Substitutions in a nanobody designed against a MarR family regulator

The target is a MarR family transcriptional regulator from Micrococcales, or possibly one domain of it: MPGYLPLDLTLACSRFARLAARRADVGVSSVTWRVAAAIDQHGELSISAIAALENVTRPTTTTVVQRLEELGLVRRRTDPSDSRSSLVSLTELGSERLTAWRTQVGDEVEGLLAGLDAAERATLADAVDLLDRLLAEADSAPRRIPAAAPTAAGSDEGVPARPRADDR

The starting binder is a nanobody (VHH): DVQLQESGGGLVQAGGSLRLSCAASGSISSFLSMGWWRQAPGKEREFVARITSGGETSLADSVKGRFTISIDSAENTLALQMNRLKPEDTAVYYCFALDWHEYWGQGTQVTVSS

Backbone model:
């Protein structure tokens, strides 16, 4: 029984991504993974920018970044435009570790796909292509809604969120 | 699977020195990062020191100038030289190694008496 595609797609993707992450279980939390991935995608980010992008509190973000720094996976430097804040970037080791995590997730997902026939796999490949195209179009669309930065409740405001599909 | 075994802990007077060692069941040169964390009673585990495969070291501010981390490739061990020990250094010290997974040792007790 088909439902409402925009909602059903969103929920299915979220549930699938959570399942894949749980099965991979590489000894880092999903928050740690998301922080590392955000830094990889954007290059160098402040603690505040990471917190806003990942919808995580600043104290939690600071703890995760401290852990990554202790492992040698990120480095910090003082923001030249604001001496009260730090900029965080991945080290070469951090990039290698993130790649390893992505590979582990991929290996677990391959196991989930093992029972699918060729036609079912082709359907998923087409869906991935469509999702990639939709995401690329959303990233290039102008944003009209600025985000405001809350201080406590974990709302996704302040740093612009990734564009949504309705942002055109 | 990788196993890590710490040694060298014990009781020492304040101002004294200890050298901790961590032996790995696999080649120590294959890890991306190795280090030491410690946990005092009633506290969370905290960072002490780490060394990367490229030889880059980092130490917690509380131990800089007193502790030195090193790898002995010939003995296939990670070492922590601890000098000018203080009662605050009393903790269980855990060896840590990172390749594509995280590995922890069982811990070795260090007790610094005043």
């Amino acid at each position: 029984m088909p439902g409402y595609l925009p909602l059903d797609l969103t929920l299915a993707c979220s549930r699938f991504a959570r399942l894949a992450a749980r099965r991979a279980d590489v000894g880092v939390s999903s928050v740690t993974w998301r922080v590392a991935a955000a830094i990889d995608q954007h290059g160098e980010l402040s603690i505040s920018a990471i917190a806003a992008l990942e919808n995580v509190t600043r104290p939690t973000t600071t703890t995760v970044v401290q852990r990554l720094e202790e492992l040698g996976l990120v480095r910090r430097r003082t923001d030249p435009s604001d001496s009260r804040s730090s900029l965080v970037s991945l080290t070469e080791l951090g990039s290698e570790r993130l790649t390893a995590w992505r590979t582990q997730v991929g290996d677990e997902v391959e196991g989930l796909l093992a029972g699918l026939d060729a036609a079912e796999r082709a359907t998923l490949a087409d869906a991935v292509d469509l999702l990639d195209r939709l995401l690329a179009e959303a990233d290039s669309a102008p944003r009209r809604i600025p985000a405001a930065a809350p201080t406590a409740a974990g709302s996704d405001e302040g740093v612009p969120a990734r564009p949504r599909a309705d942002d055109r | 699977d990788v196993q890590l075994q710490e040694s060298g802990g014990g009781l020492v007077q304040a101002g004294g020195s200890l050298r901790l060692s961590c032996a790995a069941s696999g080649s120590i040169s294959s890890f991306l990062s190795m280090g030491w964390w410690r946990q005092a009673p009633g506290k969370e585990r905290e960072f002490v020191a780490r060394i990367t495969s490229g030889g880059e070291t980092s130490l917690a501010d509380s131990v800089k100038g007193r502790f030195t981390i090193s790898i002995d490739s010939a003995e296939n061990t990670l070492a922590l030289q601890m000098n000018r020990l203080k009662p605050e250094d009393t903790a269980v010290y855990y060896c840590f190694a990172l390749d594509w997974h995280e590995y922890w040792g069982q811990g070795t007790q260090v007790t610094v008496s005043s």

The site comprises target residues E69, E70, L71, E92, L93, E96, R97, A100, W101 and Q104 in helices, and D25, V26, V28, G72 and L73 in loops. Numbering is sequential along each chain and follows no antibody scheme. All structures and effects are computed, and none is measured by experiment. Each mutant is made from and compared with the template, the best design up to that point.

(1) Upon S58A in CDR2 and H101R in CDR3, the complex is predicted to form more readily. The starting binder cannot be placed reliably on the target, so there are no earlier contacts to compare. In the mutant, binder R101 rests against target V26, while A58 makes no lasting contact. The long aliphatic stem of arginine may suit the valine, but the two substitutions are not tested separately. Both enter the template.

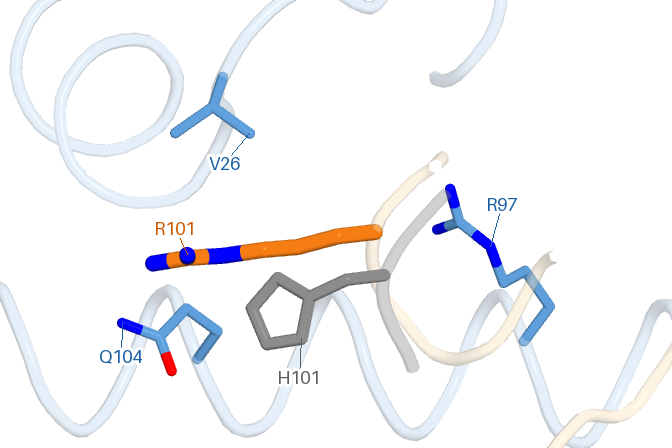
H101R near target V26, R97 and Q104, with the old side chain in gray, the new one in orange and target residues in blue. The close-ups each come from a single predicted structure, whose polar contacts are dashed; the discussion ignores those that don't recur across predictions.

(2) Assuming the binder acquires L98E and W100S in CDR3, the complex is expected to be far less stable. In the template, binder L98 lies against target L73, and W100 covers target A100 while forming a backbone hydrogen bond to target R97. The mutant has no well-defined binding mode. Placing a charge beside a leucine and removing a large ring could each cost hydrophobic contact. The template is unchanged.

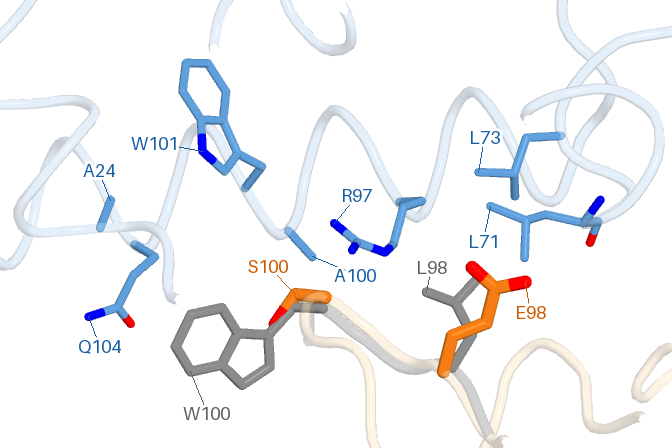
L98E and W100S, overlaid on the earlier design's pose, with target L71, L73, R97 and A100.

(3) Against the target, the mutant with S33V in CDR1 and L98F in CDR3 is predicted to perform far worse than the template. Binder S33 hydrogen-bonds to the backbone of target L71, and L98 contacts target L73, but the mutant cannot be positioned with any certainty. Valine lacks a hydroxyl for that bond, and phenylalanine is bulkier than leucine, so either could be responsible. Neither is kept.

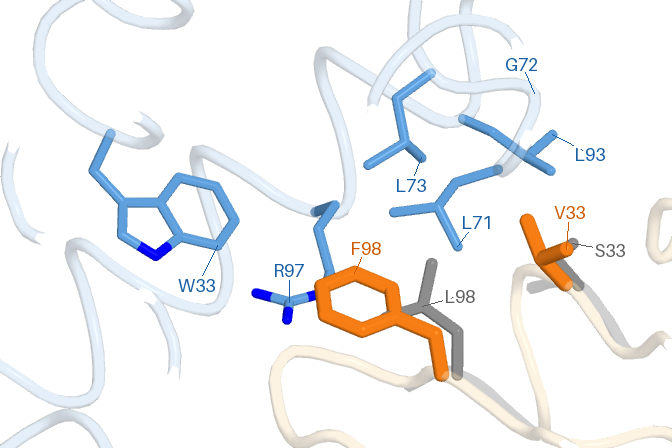
S33V and L98F, superimposed on the earlier design's pose, with target L71, G72, L73 and L93.

(4) One would expect the CDR3 mutant E102Y to bind the target much more weakly than the template does. Binder E102 forms a salt bridge with target R67, whereas the tyrosine mutant finds no dependable placement. The substitution removes a charge and adds a rigid ring, which may fit poorly here, and this result cannot separate the two effects. It is discarded.

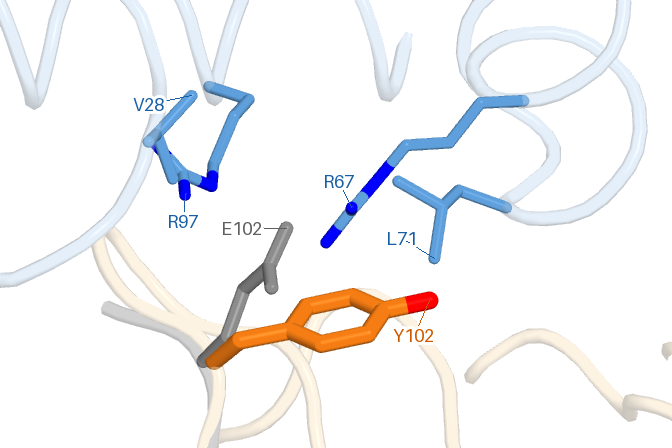
E102Y, overlaid on the earlier design's pose, with target V28, R67, L71 and R97.

(5) S33T is predicted to be favorable for binding. Like serine, binder T33 hydrogen-bonds to the backbone of target L71, and it now also makes nonpolar contact with that leucine. Threonine keeps the hydroxyl and adds a methyl group, which probably lets one small side chain serve both purposes. The valine in mutant 3 offers similar bulk without the hydroxyl. T33 joins the template.

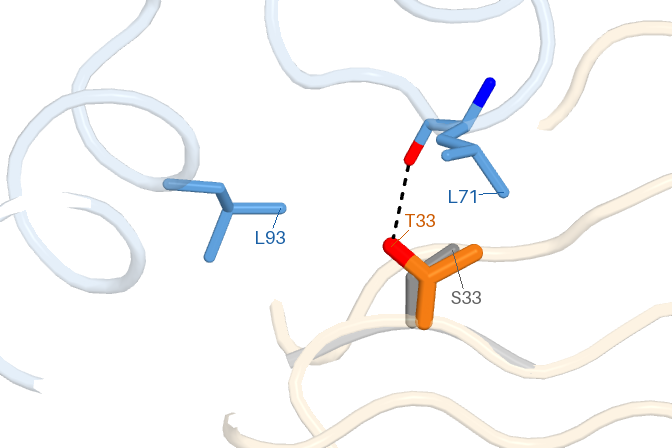
S33T beside target L71 and L93.

(6) Upon S53D in CDR2 and R101Y in CDR3, the modelled complex forms far less readily. In the template, binder S53 only grazes target L93, and R101 lies at the edge of target D25 and R97. No reliable pose emerges for the mutant, and such light contacts do little to explain the loss. The pair makes the binder more negative, which may be unsuitable near target D25, E92 and E96. Both are dropped.

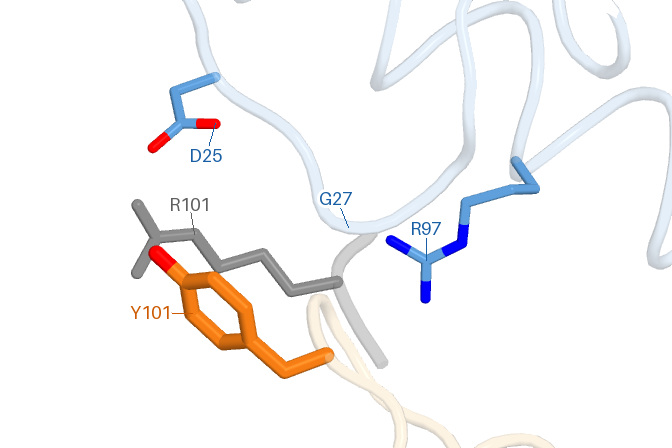
R101Y near target D25, G27 and R97.

(7) Assuming the binder acquires T33K, the predicted complex is much less stable. Binder T33 both hydrogen-bonds to and nestles against target L71, whereas the lysine mutant has no settled orientation. A long, charged side chain probably cannot fit where a short hydroxyl-bearing one meets the target backbone. T33 stays.

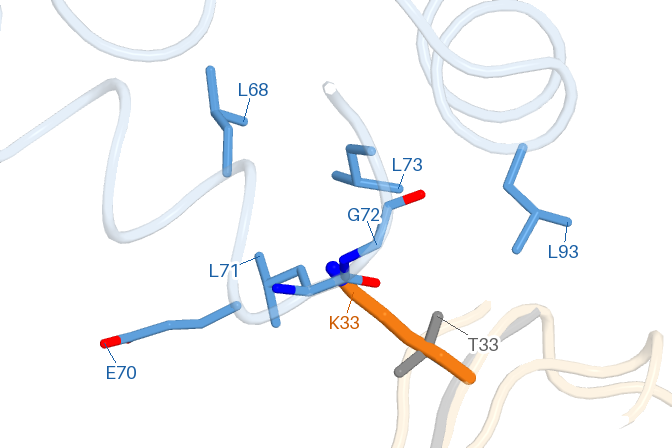
T33K, superimposed on the earlier design's pose, with target E70, L71, G72 and L73.

(8) Against the target, the CDR3 mutant W100I/E102Q is computed to perform better than the template. Binder W100 contacts target Q104 in this template, while I100 reaches target V26, A100 and Q104 and preserves the backbone hydrogen bond to target R97. Binder E102 gives up its contact with target V28 and its salt bridge with R67, and Q102 merely brushes these and nearby residues. Binder R101 regains contact with target V26. The compact isoleucine may fit this surface better than a flat ring, although its contribution is not isolated. The salt bridge appears dispensable in this setting. Both substitutions are carried forward.

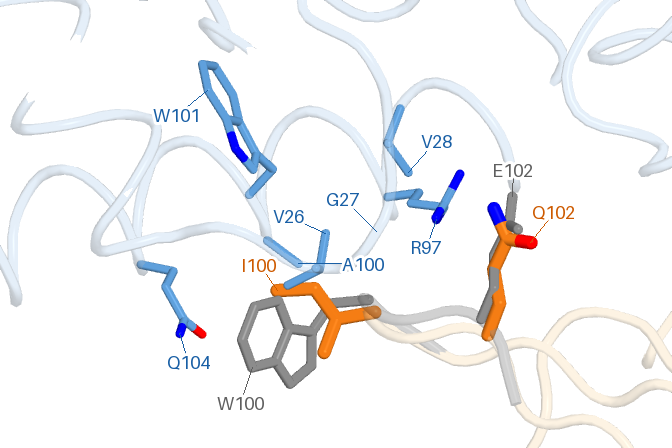
W100I and E102Q with target V26, V28, R97, A100 and Q104.

(9) One would expect the S53R mutant to bind more tightly than the template. Binder S53 is only marginally in touch with target L93, whereas R53 forms a salt bridge with target E96. Binder L32 also gains contact with target E96, and I100 with target W101. Arginine probably supplies the reach and charge to pair with this acidic helix face, consistent with the loss in mutant 6, which has aspartate here. R53 is retained.

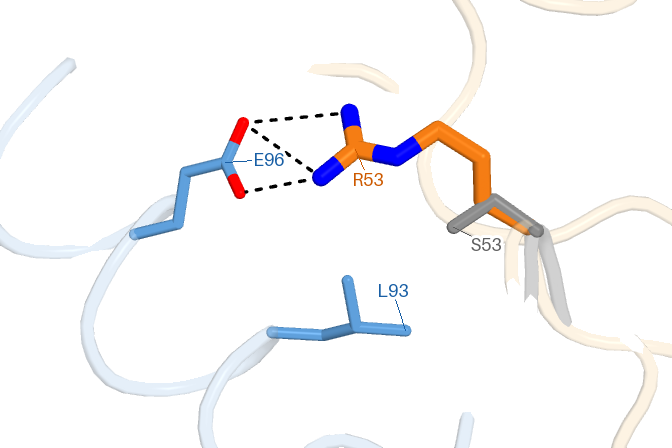
S53R with target L93 and E96.

(10) L32D in CDR1 together with D99F in CDR3 is predicted to be strongly unfavorable for binding. Binder L32 lies against target E96 and R97, but D32 contacts target L93 instead. F99 keeps the backbone hydrogen bond that D99 makes to target R97. The binder shifts, so that L98 loses target L71 and R97, and I100 loses target V26. Repulsion between D32 and target E96 is plausible, but the new ring at position 99 may also contribute. The template stands.

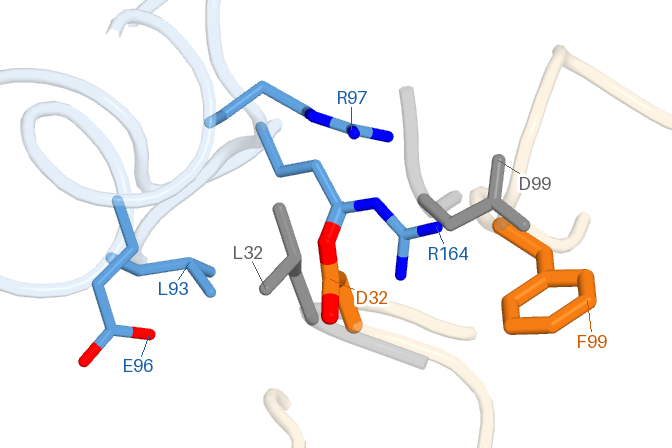
L32D and D99F with target L93, E96, R97 and R164.

(11) Upon T52S in CDR2 and L98F in CDR3, the complex is expected to form much less readily. Binder T52 sits against target L93, while the smaller S52 only skims target L93 and G72. F98 contacts target L71, L73 and R97, as L98 does. Elsewhere, binder W37 gains target E70 and R50 moves from target E70 to G72, while L32 loses target E96 and I100 loses target V26. Either the missing methyl or the larger ring may unsettle the fit. L98F appears in both this mutant and mutant 3, but never alone. Neither substitution is adopted.

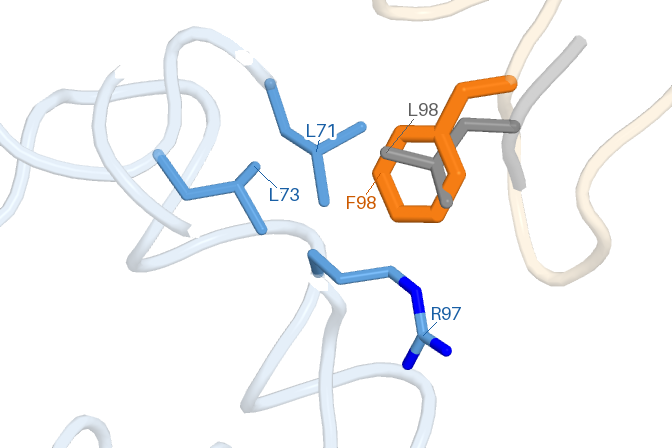
L98F with target L71, L73 and R97.

(12) Assuming the binder acquires I100W and R101H, which restore its starting residues, the modelled complex is less stable. Binder I100 contacts target V26, A100, W101 and Q104, of which tryptophan keeps only A100. The backbone hydrogen bond to target R97 persists, and H101 meets target V26 as R101 does. The narrower contact at position 100 is a likely cause, in line with mutant 8, though histidine may share responsibility. I100 and R101 remain.

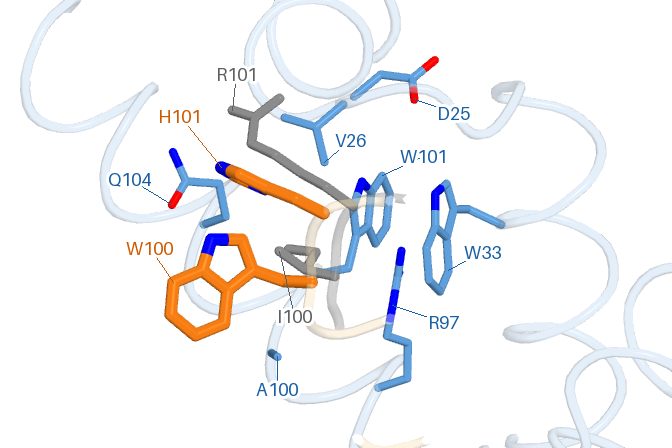
I100W and R101H with target V26, R97, A100, W101 and Q104.

(13) Against the target, the R101I mutant is predicted to perform worse than the template. Both side chains rest on target V26, but binder L98 loses target R97 and I100 loses target W101. Hydrophobic contact with V26 thus seems insufficient. The flexibility of arginine, or its charge near target D25, may help to seat CDR3. R101 is kept.

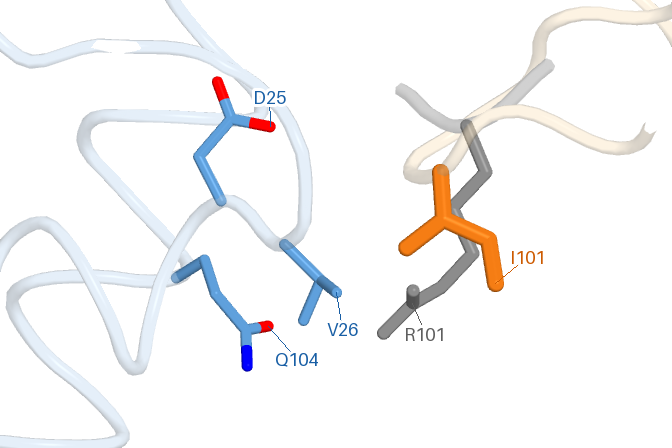
R101I with target D25, V26 and Q104.

(14) One would expect the L98I mutant to bind about as tightly as the template. Binder I98 contacts target L71, L73 and R97, just as L98 does. This patch apparently accepts either branching of an aliphatic side chain of this size. The template keeps L98.

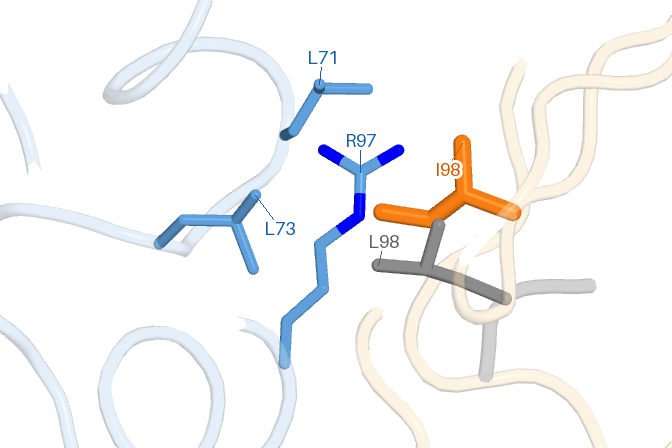
L98I with target L71, L73 and R97.

(15) G54D in CDR2 together with F96L in CDR3 is computed to be favorable for binding. Binder G54 has no persistent contact, and D54 lies near target E92, a pairing that would ordinarily repel. Binder L96 contacts target L71, as F96 does. These contacts do not explain the gain, and neither substitution can be credited alone. Both are carried forward.

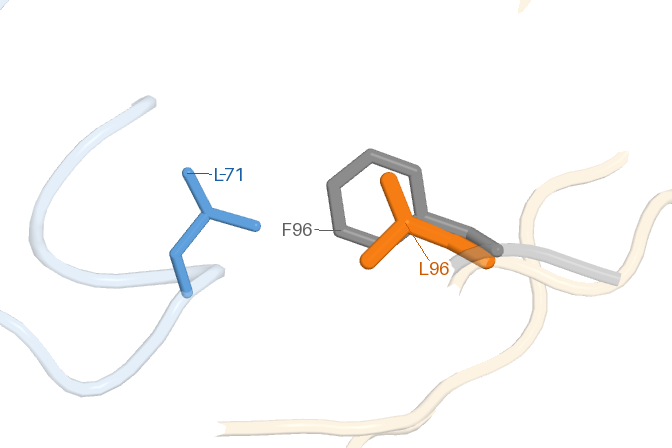
F96L beside target L71.

Mutant 15 is the best design overall. It carries S33T, S53R, G54D, S58A, F96L, W100I, H101R and E102Q, and is predicted to bind far better than the starting nanobody, with a confidently modelled interface.

Its sequence is: DVQLQESGGGLVQAGGSLRLSCAASGSISSFLTMGWWRQAPGKEREFVARITRDGETALADSVKGRFTISIDSAENTLALQMNRLKPEDTAVYYCLALDIRQYWGQGTQVTVSS

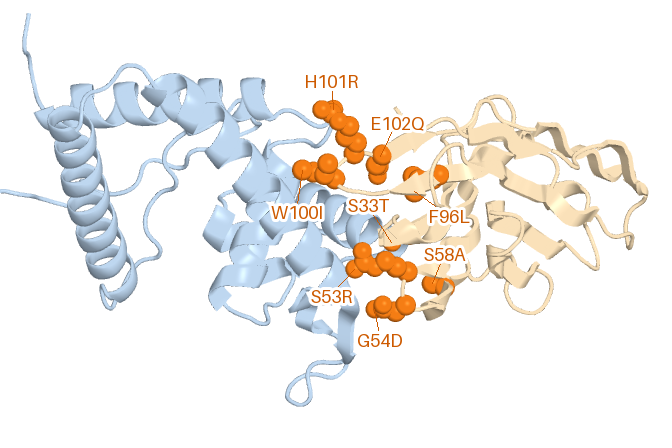
The whole final complex, with the target in pale blue, the binder in pale orange and side chains that differ from the start as orange spheres.

The predictions favor a binder that surrounds target L71 and L73 with nonpolar side chains. Binder W37 and L96 meet L71, and leucine or isoleucine at position 98 spans both. Binder position 33 is best served by threonine, which contacts target L71 and hydrogen-bonds to its backbone. Alongside, binder F47 rests on target E70, and R50 hydrogen-bonds to the backbone of target E69 and E70.

On the helix spanning target E92 to Q104, the favored arrangement places binder T52 against L93, L32 against E96 and R97, and an arginine at position 53 opposite E96. Binder positions 99 and 100 make backbone hydrogen bonds to target R97. Isoleucine at binder position 100 links target V26, A100, W101 and Q104, and arginine is preferred at position 101, beside V26.

The predictions argue against binder lysine at position 33, isoleucine at 101 and tyrosine at 102, each tested alone. With less certainty, because they occur only in pairs, they also disfavor acidic residues at binder positions 32, 53 and 98, aromatic rings at 98 through 101, valine at 33, and serine at 52 or 100.